# Antibody variants against the DVL-3 DIX domain

A glutamine on a loop just beyond a short helix marks this site, and both chains of the starting antibody Fv touch it. It belongs to the target, the DIX domain of human dishevelled homolog DVL-3, a Wnt signaling protein. All structures and outcomes here are computed predictions, not laboratory measurements.

Target: MGETKIIYHLDGQETPYLVKLPLPAERVTLADFKGVLQRPSYKFFFKSMDDDFGVVKEEISDDNAKLPCFNGRVVSWLVSAE

Starting design: VH: QVQLQESGPGLVKPSETLSLTCTVSGFSVSDDNWHWVRQAPGKGLEWLGVILIGGETYYNTPFTSRLTISVDTSKNQFSLKLSSVTAADTAVYYCARQNYFGLDHWGQGTLVTVSS VL: EIVLTQSPDFQSVTPKEKVTITCRASQSVHRFLHWYQQKPDQSPKLLIKHASTLASGIPSRFSGSGSGTDFTLTINSLEAEDAATYYCQQGFIQPNTFGQGTKLEIK

Folding the sequences together gives this model.
Amino acid sequence: MGETKIIYHLDGQETPYLVKLPLPAERVTLADFKGVLQRPSYKFFFKSMDDDFGVVKEEISDDNAKLPCFNGRVVSWLVSAE
Amino acid sequence: QVQLQESGPGLVKPSETLSLTCTVSGFSVSDDNWHWVRQAPGKGLEWLGVILIGGETYYNTPFTSRLTISVDTSKNQFSLKLSSVTAADTAVYYCARQNYFGLDHWGQGTLVTVSS
Amino acid sequence: EIVLTQSPDFQSVTPKEKVTITCRASQSVHRFLHWYQQKPDQSPKLLIKHASTLASGIPSRFSGSGSGTDFTLTINSLEAEDAATYYCQQGFIQPNTFGQGTKLEIK
């Protein structure tokens, strides 16, 4: 089983956090990330590629969605929904 | 290599505050989520709350007004305070580490008795 | 709050038998269902994490299965040392919750 590095930024904080999930990148879902982080009241944005605008922050809200991954890394921004 | 050790008074009077500390060795308290779980004599496990990476806390519903979990990074410790205790709060208290999936390291537990 | 209901509450079993314990969640916890063993006067010990992954140092006679709401812990060929109370725990939704426990005794 592989490992997926997730770099995530919490609301307004300058320095991101790094978490290493013991799951291969092609299998990691939003549910896996949510369950590890334990932050159910947050919106989850991910570094993603848009055909027109290039690199964007894309919200993913489907728990079963695979996470976009670049060079073995997922980059995320967590924004408090409340 | 990771070791957790609960410490604090074993006897607390009703209406006072139960205060416990978990000392962590082999890992930085800043790098994981840290949980408190208790078990009343002869009863099952009851989840109390968690302090997350970054310091945010979540508490089980019955405890939201009485429970405070905090971290002291300089001592590599995290703590529990439970105010206004009654005999119903008599239990063995465990601290535990969340390793991605599940609570993989537990302290040995400390019995706290609430009695006059 | 997610309620976890274990079945059975208690089971008296003969060594070498296969034992099955179930845990049903009131709503989906995906694969964030973990199993713990607790022997008398000891701390709980993680057995199975993420529904089906064996924790470090746990004998291969233990296995877990399930996803969503229905989960099973299986002990294939029970040994005397497996007499303990077993708990499931969901770690997906705050507040986290434990099942009520299943006590196994040796006949």
């Amino acid at each position: 089983m592989g490992e997926t590095k997730i770099i995530y930024h919490l609301d307004g904080q300058e320095t991101p956090y790094l978490v290493k999930l013991p799951l291969p990148a092609e299998r990691v879902t939003l549910a896996d990330f949510k369950g590890v982080l334990q932050r159910p009241s947050y919106k989850f944005f991910f570094k993603s590629m848009d055909d027109d605008f290039g690199v964007v922050k894309e919200e993913i809200s489907d728990d079963n969605a695979k996470l976009p991954c670049f060079n073995g890394r997922v980059v995320s921004w967590l924004v408090s929904a409340e | 290599q990771v070791q957790l050790q609960e410490s604090g008074p074993g006897l607390v009077k009703p209406s006072e505050t139960l205060s416990l500390t978990c000392t962590v060795s082999g890992f930085s308290v800043s790098d994981d989520n840290w949980h408190w779980v208790r078990q009343a004599p002869g009863k099952g496990l009851e989840w109390l709350g968690v302090i997350l990476i970054g310091g945010e806390t979540y508490y089980n519903t019955p405890f939201t007004s009485r429970l405070t979990i905090s971290v002291d990074t300089s001592k590599n410790q995290f703590s529990l305070k439970l105010s206004s205790v009654t005999a119903a709060d008599t239990a063995v208290y465990y601290c535990a580490r969340q390793n991605y999936f599940g609570l993989d390291h537990w302290g040995q537990g400390t019995l706290v008795t609430v009695s006059s | 709050e997610i309620v976890l209901t274990q079945s059975p509450d208690f089971q008296s079993v003969t060594p070498k038998e296969k034992v099955t314990i179930t845990c049903r969640a009131s709503q989906s916890v995906h694969r964030f269902l973990h199993w713990y063993q607790q022997k008398p006067d000891q701390s709980p010990k993680l057995l199975i994490k993420h529904a089906s992954t064996l924790a470090s140092g746990i004998p291969s006679r233990f296995s877990g299965s399930g996803s969503g709401t229905d989960f099973t812990l299986t002990i294939n060929s029970l040994e005397a040392e497996d007499a303990a109370t077993y708990y499931c725990q969901q770690g997906f939704i705050q507040p986290n919750t434990f099942g009520q426990g299943t006590k196994l005794e040796i006949k």

The prefixes H: and L: mark the antibody's heavy and light chains, and target residues have no prefix. Numbering is sequential along each chain. Each variant is made from and compared with the current lead, initially the starting design.

## H:F101W

In CDR-H3, H:Phe101 rests against Pro22, Leu23 and Val36. How does the larger tryptophan fare on this nonpolar patch?

The replacement is computed to be unfavorable. Tryptophan keeps those partners, but light-chain contacts shift: L:Phe32 trades Val36 for Ala31, and L:His50 leaves Leu23. The bigger ring may crowd its neighbors.

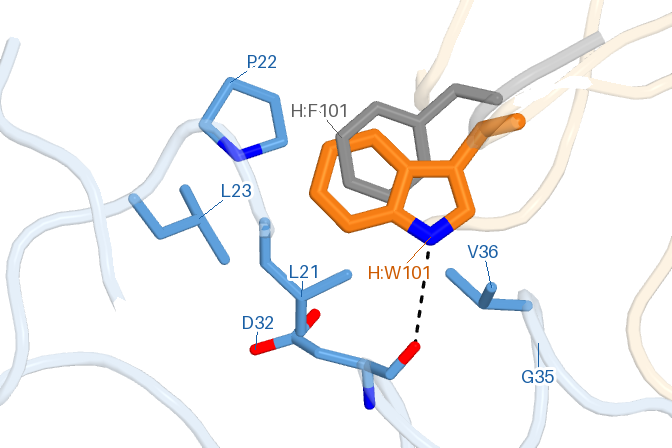
H:F101W near Pro22, Leu23 and Val36, with the old side chain gray, the new one orange and target residues blue. Each close-up shows one of several predicted models, with close polar atoms joined by dashes; the text follows the consensus of the predictions, so the two can differ.

## H:N33F

H:Asn33 in CDR-H1 only grazes Val36, Leu37 and Gln38. What happens with an aromatic ring here?

It is predicted to be harmless, and the current lead stays. Phenylalanine meets Leu37, while H:Leu52 loses Gln38 and L:His30 loses Asp63, so gains and losses may cancel.

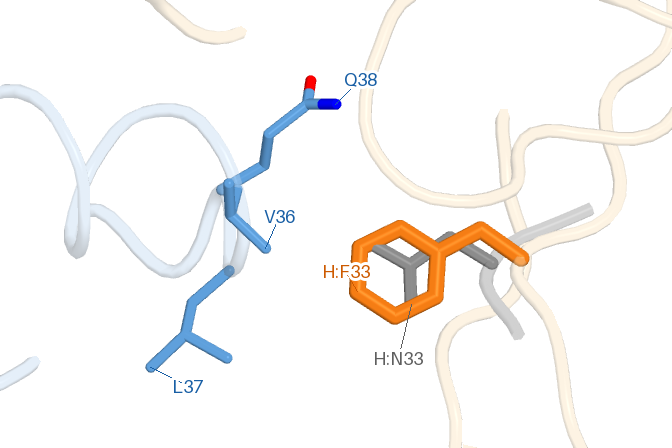
H:N33F beside Val36, Leu37 and Gln38.

## H:L52D

H:Leu52 in CDR-H2 lies against Gln38 and Arg39. What does a negative charge do beside that arginine?

Aspartate is predicted to be harmful. It forms a salt bridge with Arg39, but the H:Ile53 backbone loses its hydrogen bond to the same residue. The charge pair probably cannot repay that loss and the missing leucine packing.

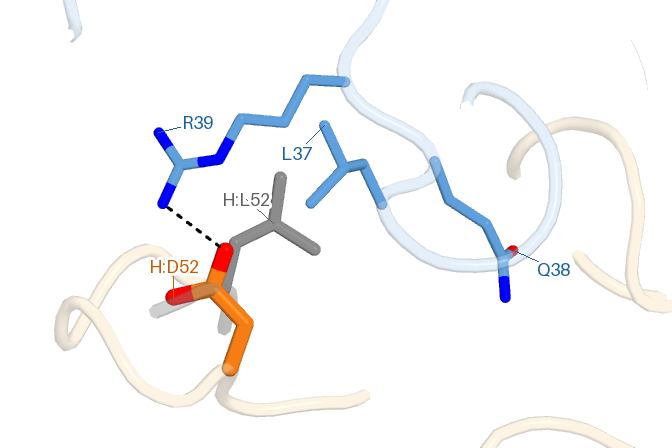
H:L52D with Leu37, Gln38 and Arg39.

## H:F101S

What if small, polar serine replaces the H:Phe101 ring that covers Pro22, Leu23 and Val36?

This variant is computed to be unfavorable. Serine merely brushes Gly35, and H:Tyr100 loses Lys20, although L:Arg31 gains a salt bridge with Asp32. Taken with tryptophan, this suggests that phenylalanine is a suitable size for the space.

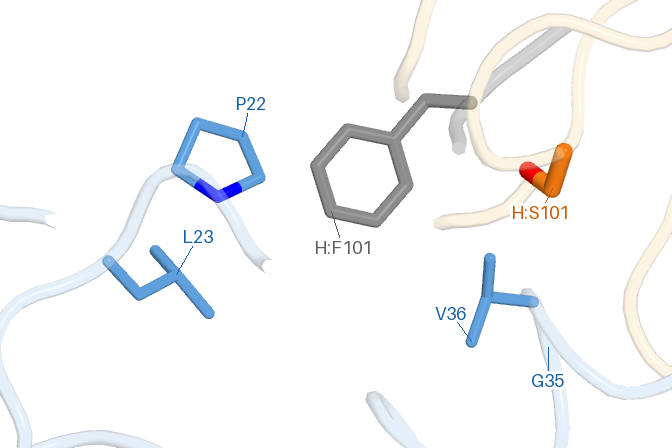
H:F101S among Pro22, Leu23, Gly35 and Val36.

## L:H50N

L:His50 in CDR-L2 touches Leu23 and hydrogen-bonds to Asp32. Can asparagine, also a hydrogen-bond donor, stand in?

The swap is predicted to be very harmful. The complex cannot be modelled reliably, so contacts offer no explanation.

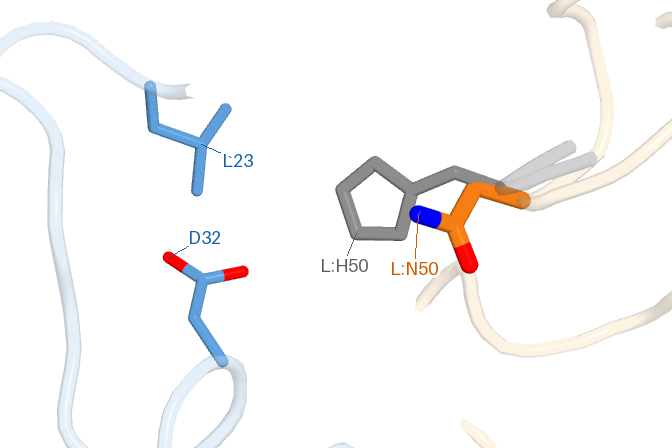
L:H50N with Leu23 and Asp32.

## L:H50V

How does nonpolar valine compare with L:His50 beside Leu23 and Asp32?

Valine is computed to be unfavorable. It makes no lasting target contact, and H:Tyr100 and H:Phe101 lose Pro22 and Leu23, respectively, despite gains elsewhere. Histidine may suit this spot because it combines a ring's reach with hydrogen bonding, which neither substitute does.

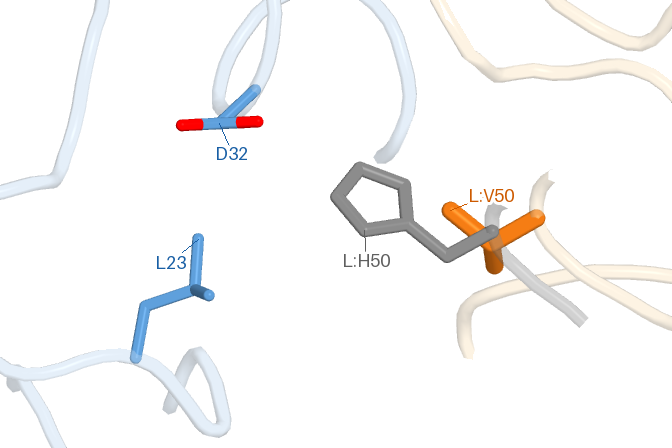
L:H50V with Leu23 and Asp32.

## H:E56T

H:Glu56 in CDR-H2 forms a salt bridge with Arg39 and both leans on and hydrogen-bonds to Tyr42. What follows from a shorter, uncharged threonine?

The change is predicted to be harmless but is not carried forward. Threonine gives up Tyr42 and hydrogen-bonds to Arg39, suggesting that a neutral polar partner is enough here.

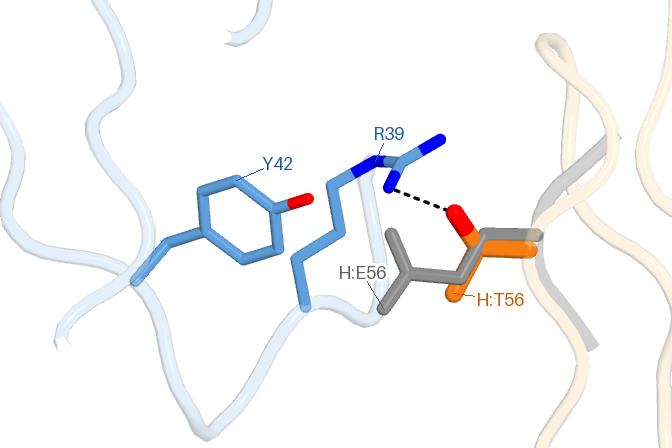
H:E56T next to Arg39 and Tyr42.

## L:F92G

L:Phe92 in CDR-L3 sits against Ala31 on the helix. What does removing its side chain do?

Glycine is computed to be strongly unfavorable. No dependable bound structure emerges, so the cause is uncertain. Lost packing and a more flexible loop are both plausible.

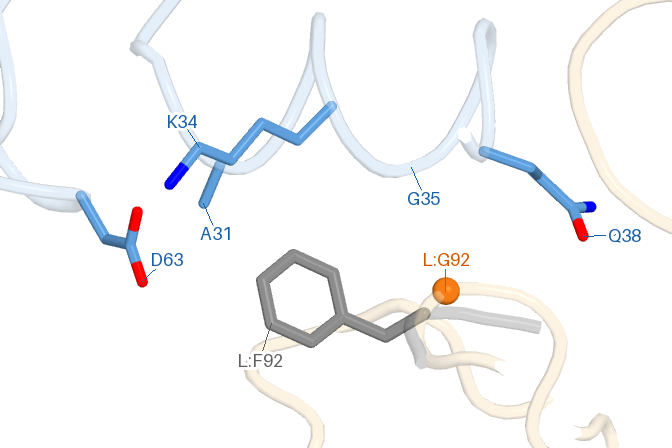
L:F92G with Ala31, Lys34, Gly35, Gln38 and Asp63.

## H:Y100L

H:Tyr100 in CDR-H3 lies along Val19, Lys20, Leu21, Pro22 and Val36, and hydrogen-bonds to the Lys20 backbone. How does the smaller leucine compare?

Leucine is predicted to be very helpful, and this variant becomes the current lead. Of those partners it keeps only Val36. Elsewhere, H:Gln98 gains a hydrogen bond to Gln38, while H:Phe101 and L:His50 leave Leu23. A compact nonpolar side chain may let the loop settle better, though the contacts alone do not explain so large a gain.

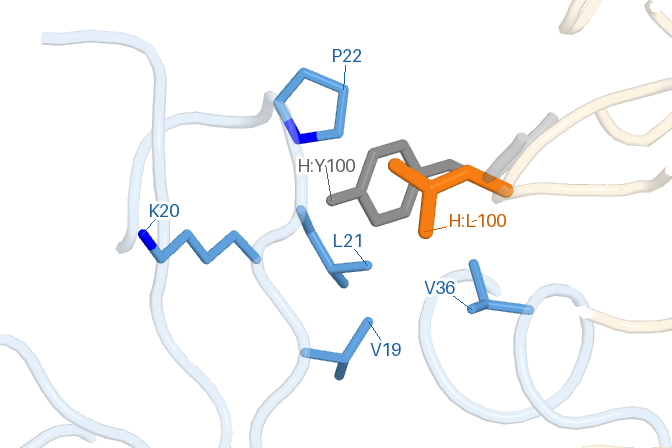
H:Y100L alongside Val19, Lys20, Leu21, Pro22 and Val36.

## H:L100D

H:Leu100 now rests on Val36. What about aspartate, similar in shape but charged?

The result is computed to be strongly unfavorable. Aspartate touches Pro22 instead, while H:Asn33 and H:Gln98 gain hydrogen bonds to the Val36 backbone. The cost of stripping water from a carboxylate beside nonpolar residues probably outweighs those bonds.

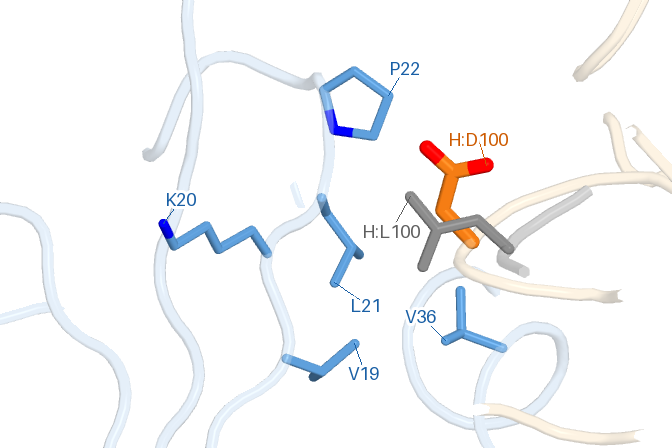
H:L100D near Val19, Pro22 and Val36.

## L:N96G

L:Asn96 in CDR-L3 hydrogen-bonds to Gln38, the loop glutamine. How does glycine fare in its place?

It is predicted to be harmful. Glycine has no stable target contact and the other contacts are unchanged, which points to the missing hydrogen bond as the likely cause.

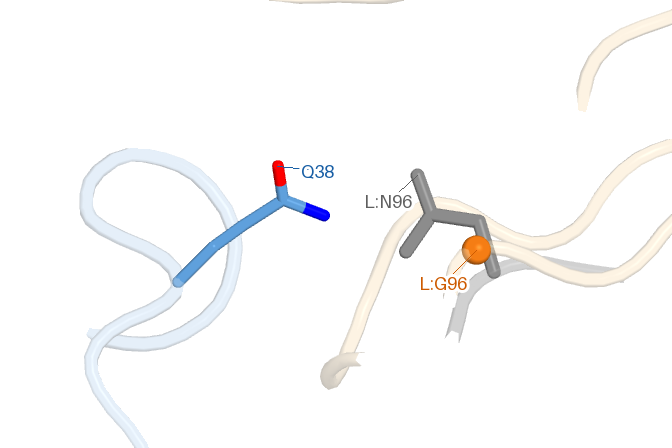
L:N96G with Gln38.

## L:I93D

L:Ile93 in CDR-L3 has no persistent contact with the target. What effect does aspartate have?

The replacement is computed to be favorable and joins H:Y100L in the current lead. Aspartate only skims Gln38 and Pro40, so contacts do not account for the gain. A charged group may simply suit a position left open to water.

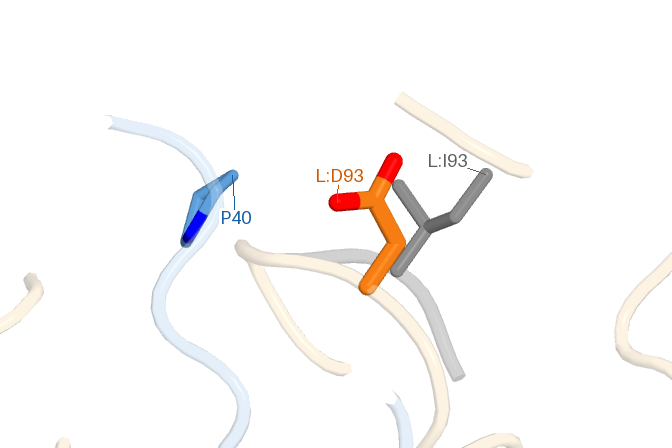
L:I93D near Pro40.

## L:F32I

L:Phe32 in CDR-L1 spans Asp32, Gly35 and Val36 on the helix. What happens when branched isoleucine replaces the ring?

Isoleucine is predicted to be helpful and is added to the current lead. It touches only Gly35, but H:Asn33 and H:Gln98 gain hydrogen bonds to the backbones of Val36 and Gly35, respectively, and H:Leu52 regains Gln38. Some contacts go, including the bond from L:His30 to Asp63. Less bulk may let the helix sit closer to the heavy chain.

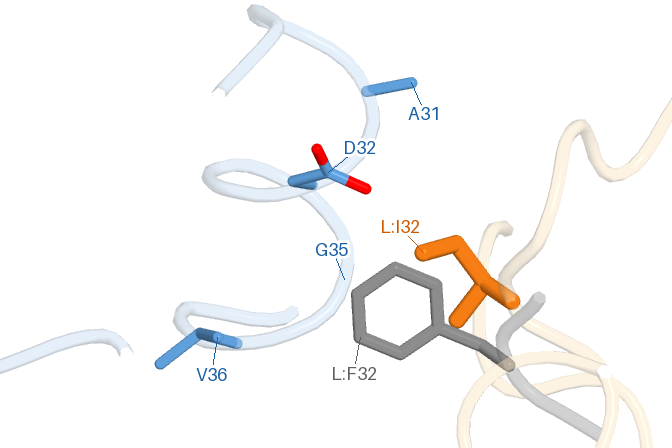
L:F32I beside Ala31, Asp32, Gly35 and Val36.

## L:Q94V

L:Gln94 in CDR-L3 hydrogen-bonds to the side chain and backbone of Gln38 and touches Pro40. How does nonpolar valine compare?

The exchange is computed to be neutral, leaving the current lead in place. Valine nestles against Gln38 and Pro40, and H:Tyr58 regains Pro40. This packing may offset the lost hydrogen bonds.

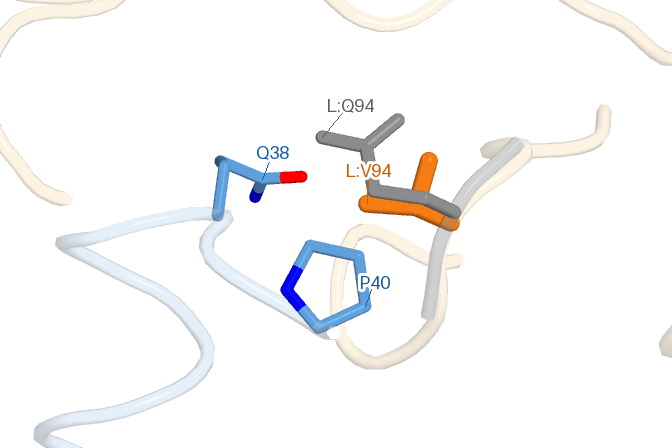
L:Q94V with Gln38 and Pro40.

## H:G54N

H:Gly54 in CDR-H2 is just within reach of Leu10, Gln13, Tyr17 and Arg39. What does adding an amide side chain do?

Asparagine is predicted to be harmless and is not kept. It contacts Leu10 and hydrogen-bonds to Arg39, but the bonds from H:Ile53 to Arg39 and from H:Gln98 to Gln38 disappear, apparently an even trade.

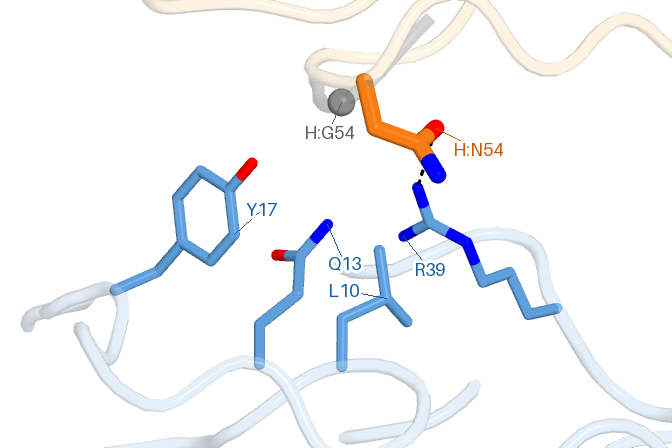
H:G54N among Leu10, Gln13, Tyr17 and Arg39.

## L:G91H

L:Gly91 in CDR-L3 hydrogen-bonds to Gln38 through its backbone. What happens with a histidine here?

The computed effect is neutral, so the current lead stands. Histidine lies against Gln38 and bonds to the Gly35 backbone, just as H:Gln98 loses those same contacts. One residue seems to take over from the other.

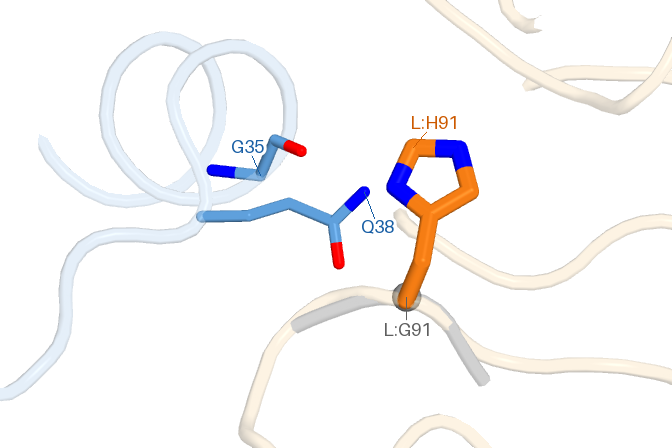
L:G91H next to Gly35 and Gln38.

## H:N33L

In the current lead, H:Asn33 hydrogen-bonds to the Val36 backbone. How does leucine, similar in size but nonpolar, fare?

This replacement is predicted to be harmless and is not adopted. Packing against Gln38 may compensate for the lost bond and for H:Tyr58 leaving Arg39.

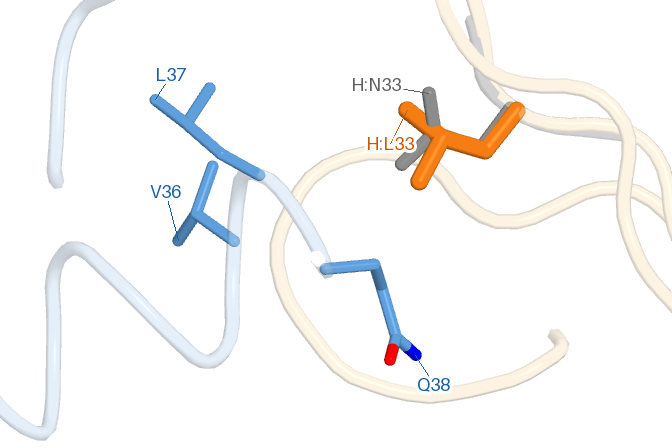
H:N33L beside Val36, Leu37 and Gln38.

## What the target asks of a binder

The best design overall is H:Y100L + L:I93D + L:F32I, computed to be far more favorable than the start.

Final design: VH: QVQLQESGPGLVKPSETLSLTCTVSGFSVSDDNWHWVRQAPGKGLEWLGVILIGGETYYNTPFTSRLTISVDTSKNQFSLKLSSVTAADTAVYYCARQNLFGLDHWGQGTLVTVSS VL: EIVLTQSPDFQSVTPKEKVTITCRASQSVHRILHWYQQKPDQSPKLLIKHASTLASGIPSRFSGSGSGTDFTLTINSLEAEDAATYYCQQGFDQPNTFGQGTKLEIK

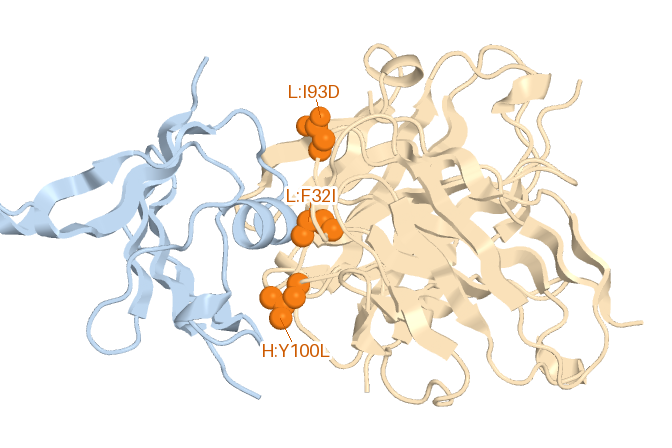
The final complex, with the target pale blue, the binder pale orange and side chains that differ from the start as orange spheres.

The predictions favor a binder that surrounds Gln38. In the final model, L:Asn96, L:Gln94, H:Gln98 and the L:Gly91 backbone all hydrogen-bond to it. The L:Asn96 amide appears worth keeping, whereas valine can substitute for L:Gln94. Beside Arg39, the predictions prefer nonpolar H:Leu52 to an acid and accept either glutamate or threonine at H:56.

Along the helix and the neighboring nonpolar patch, fit seems to matter more than breadth of contact. The predictions favor aliphatic side chains at H:100 and L:32, phenylalanine at H:101 and L:92, and histidine at L:50 to reach Leu23 and Asp32. Aspartate is favored at the fringe position L:93, while H:33, H:54 and L:91 tolerate the replacements tried.

The changes to avoid, according to the predictions, are a negative charge at H:100 or H:52, a larger ring or a small polar residue at H:101, shorter side chains at L:50, and glycine at L:92 or L:96.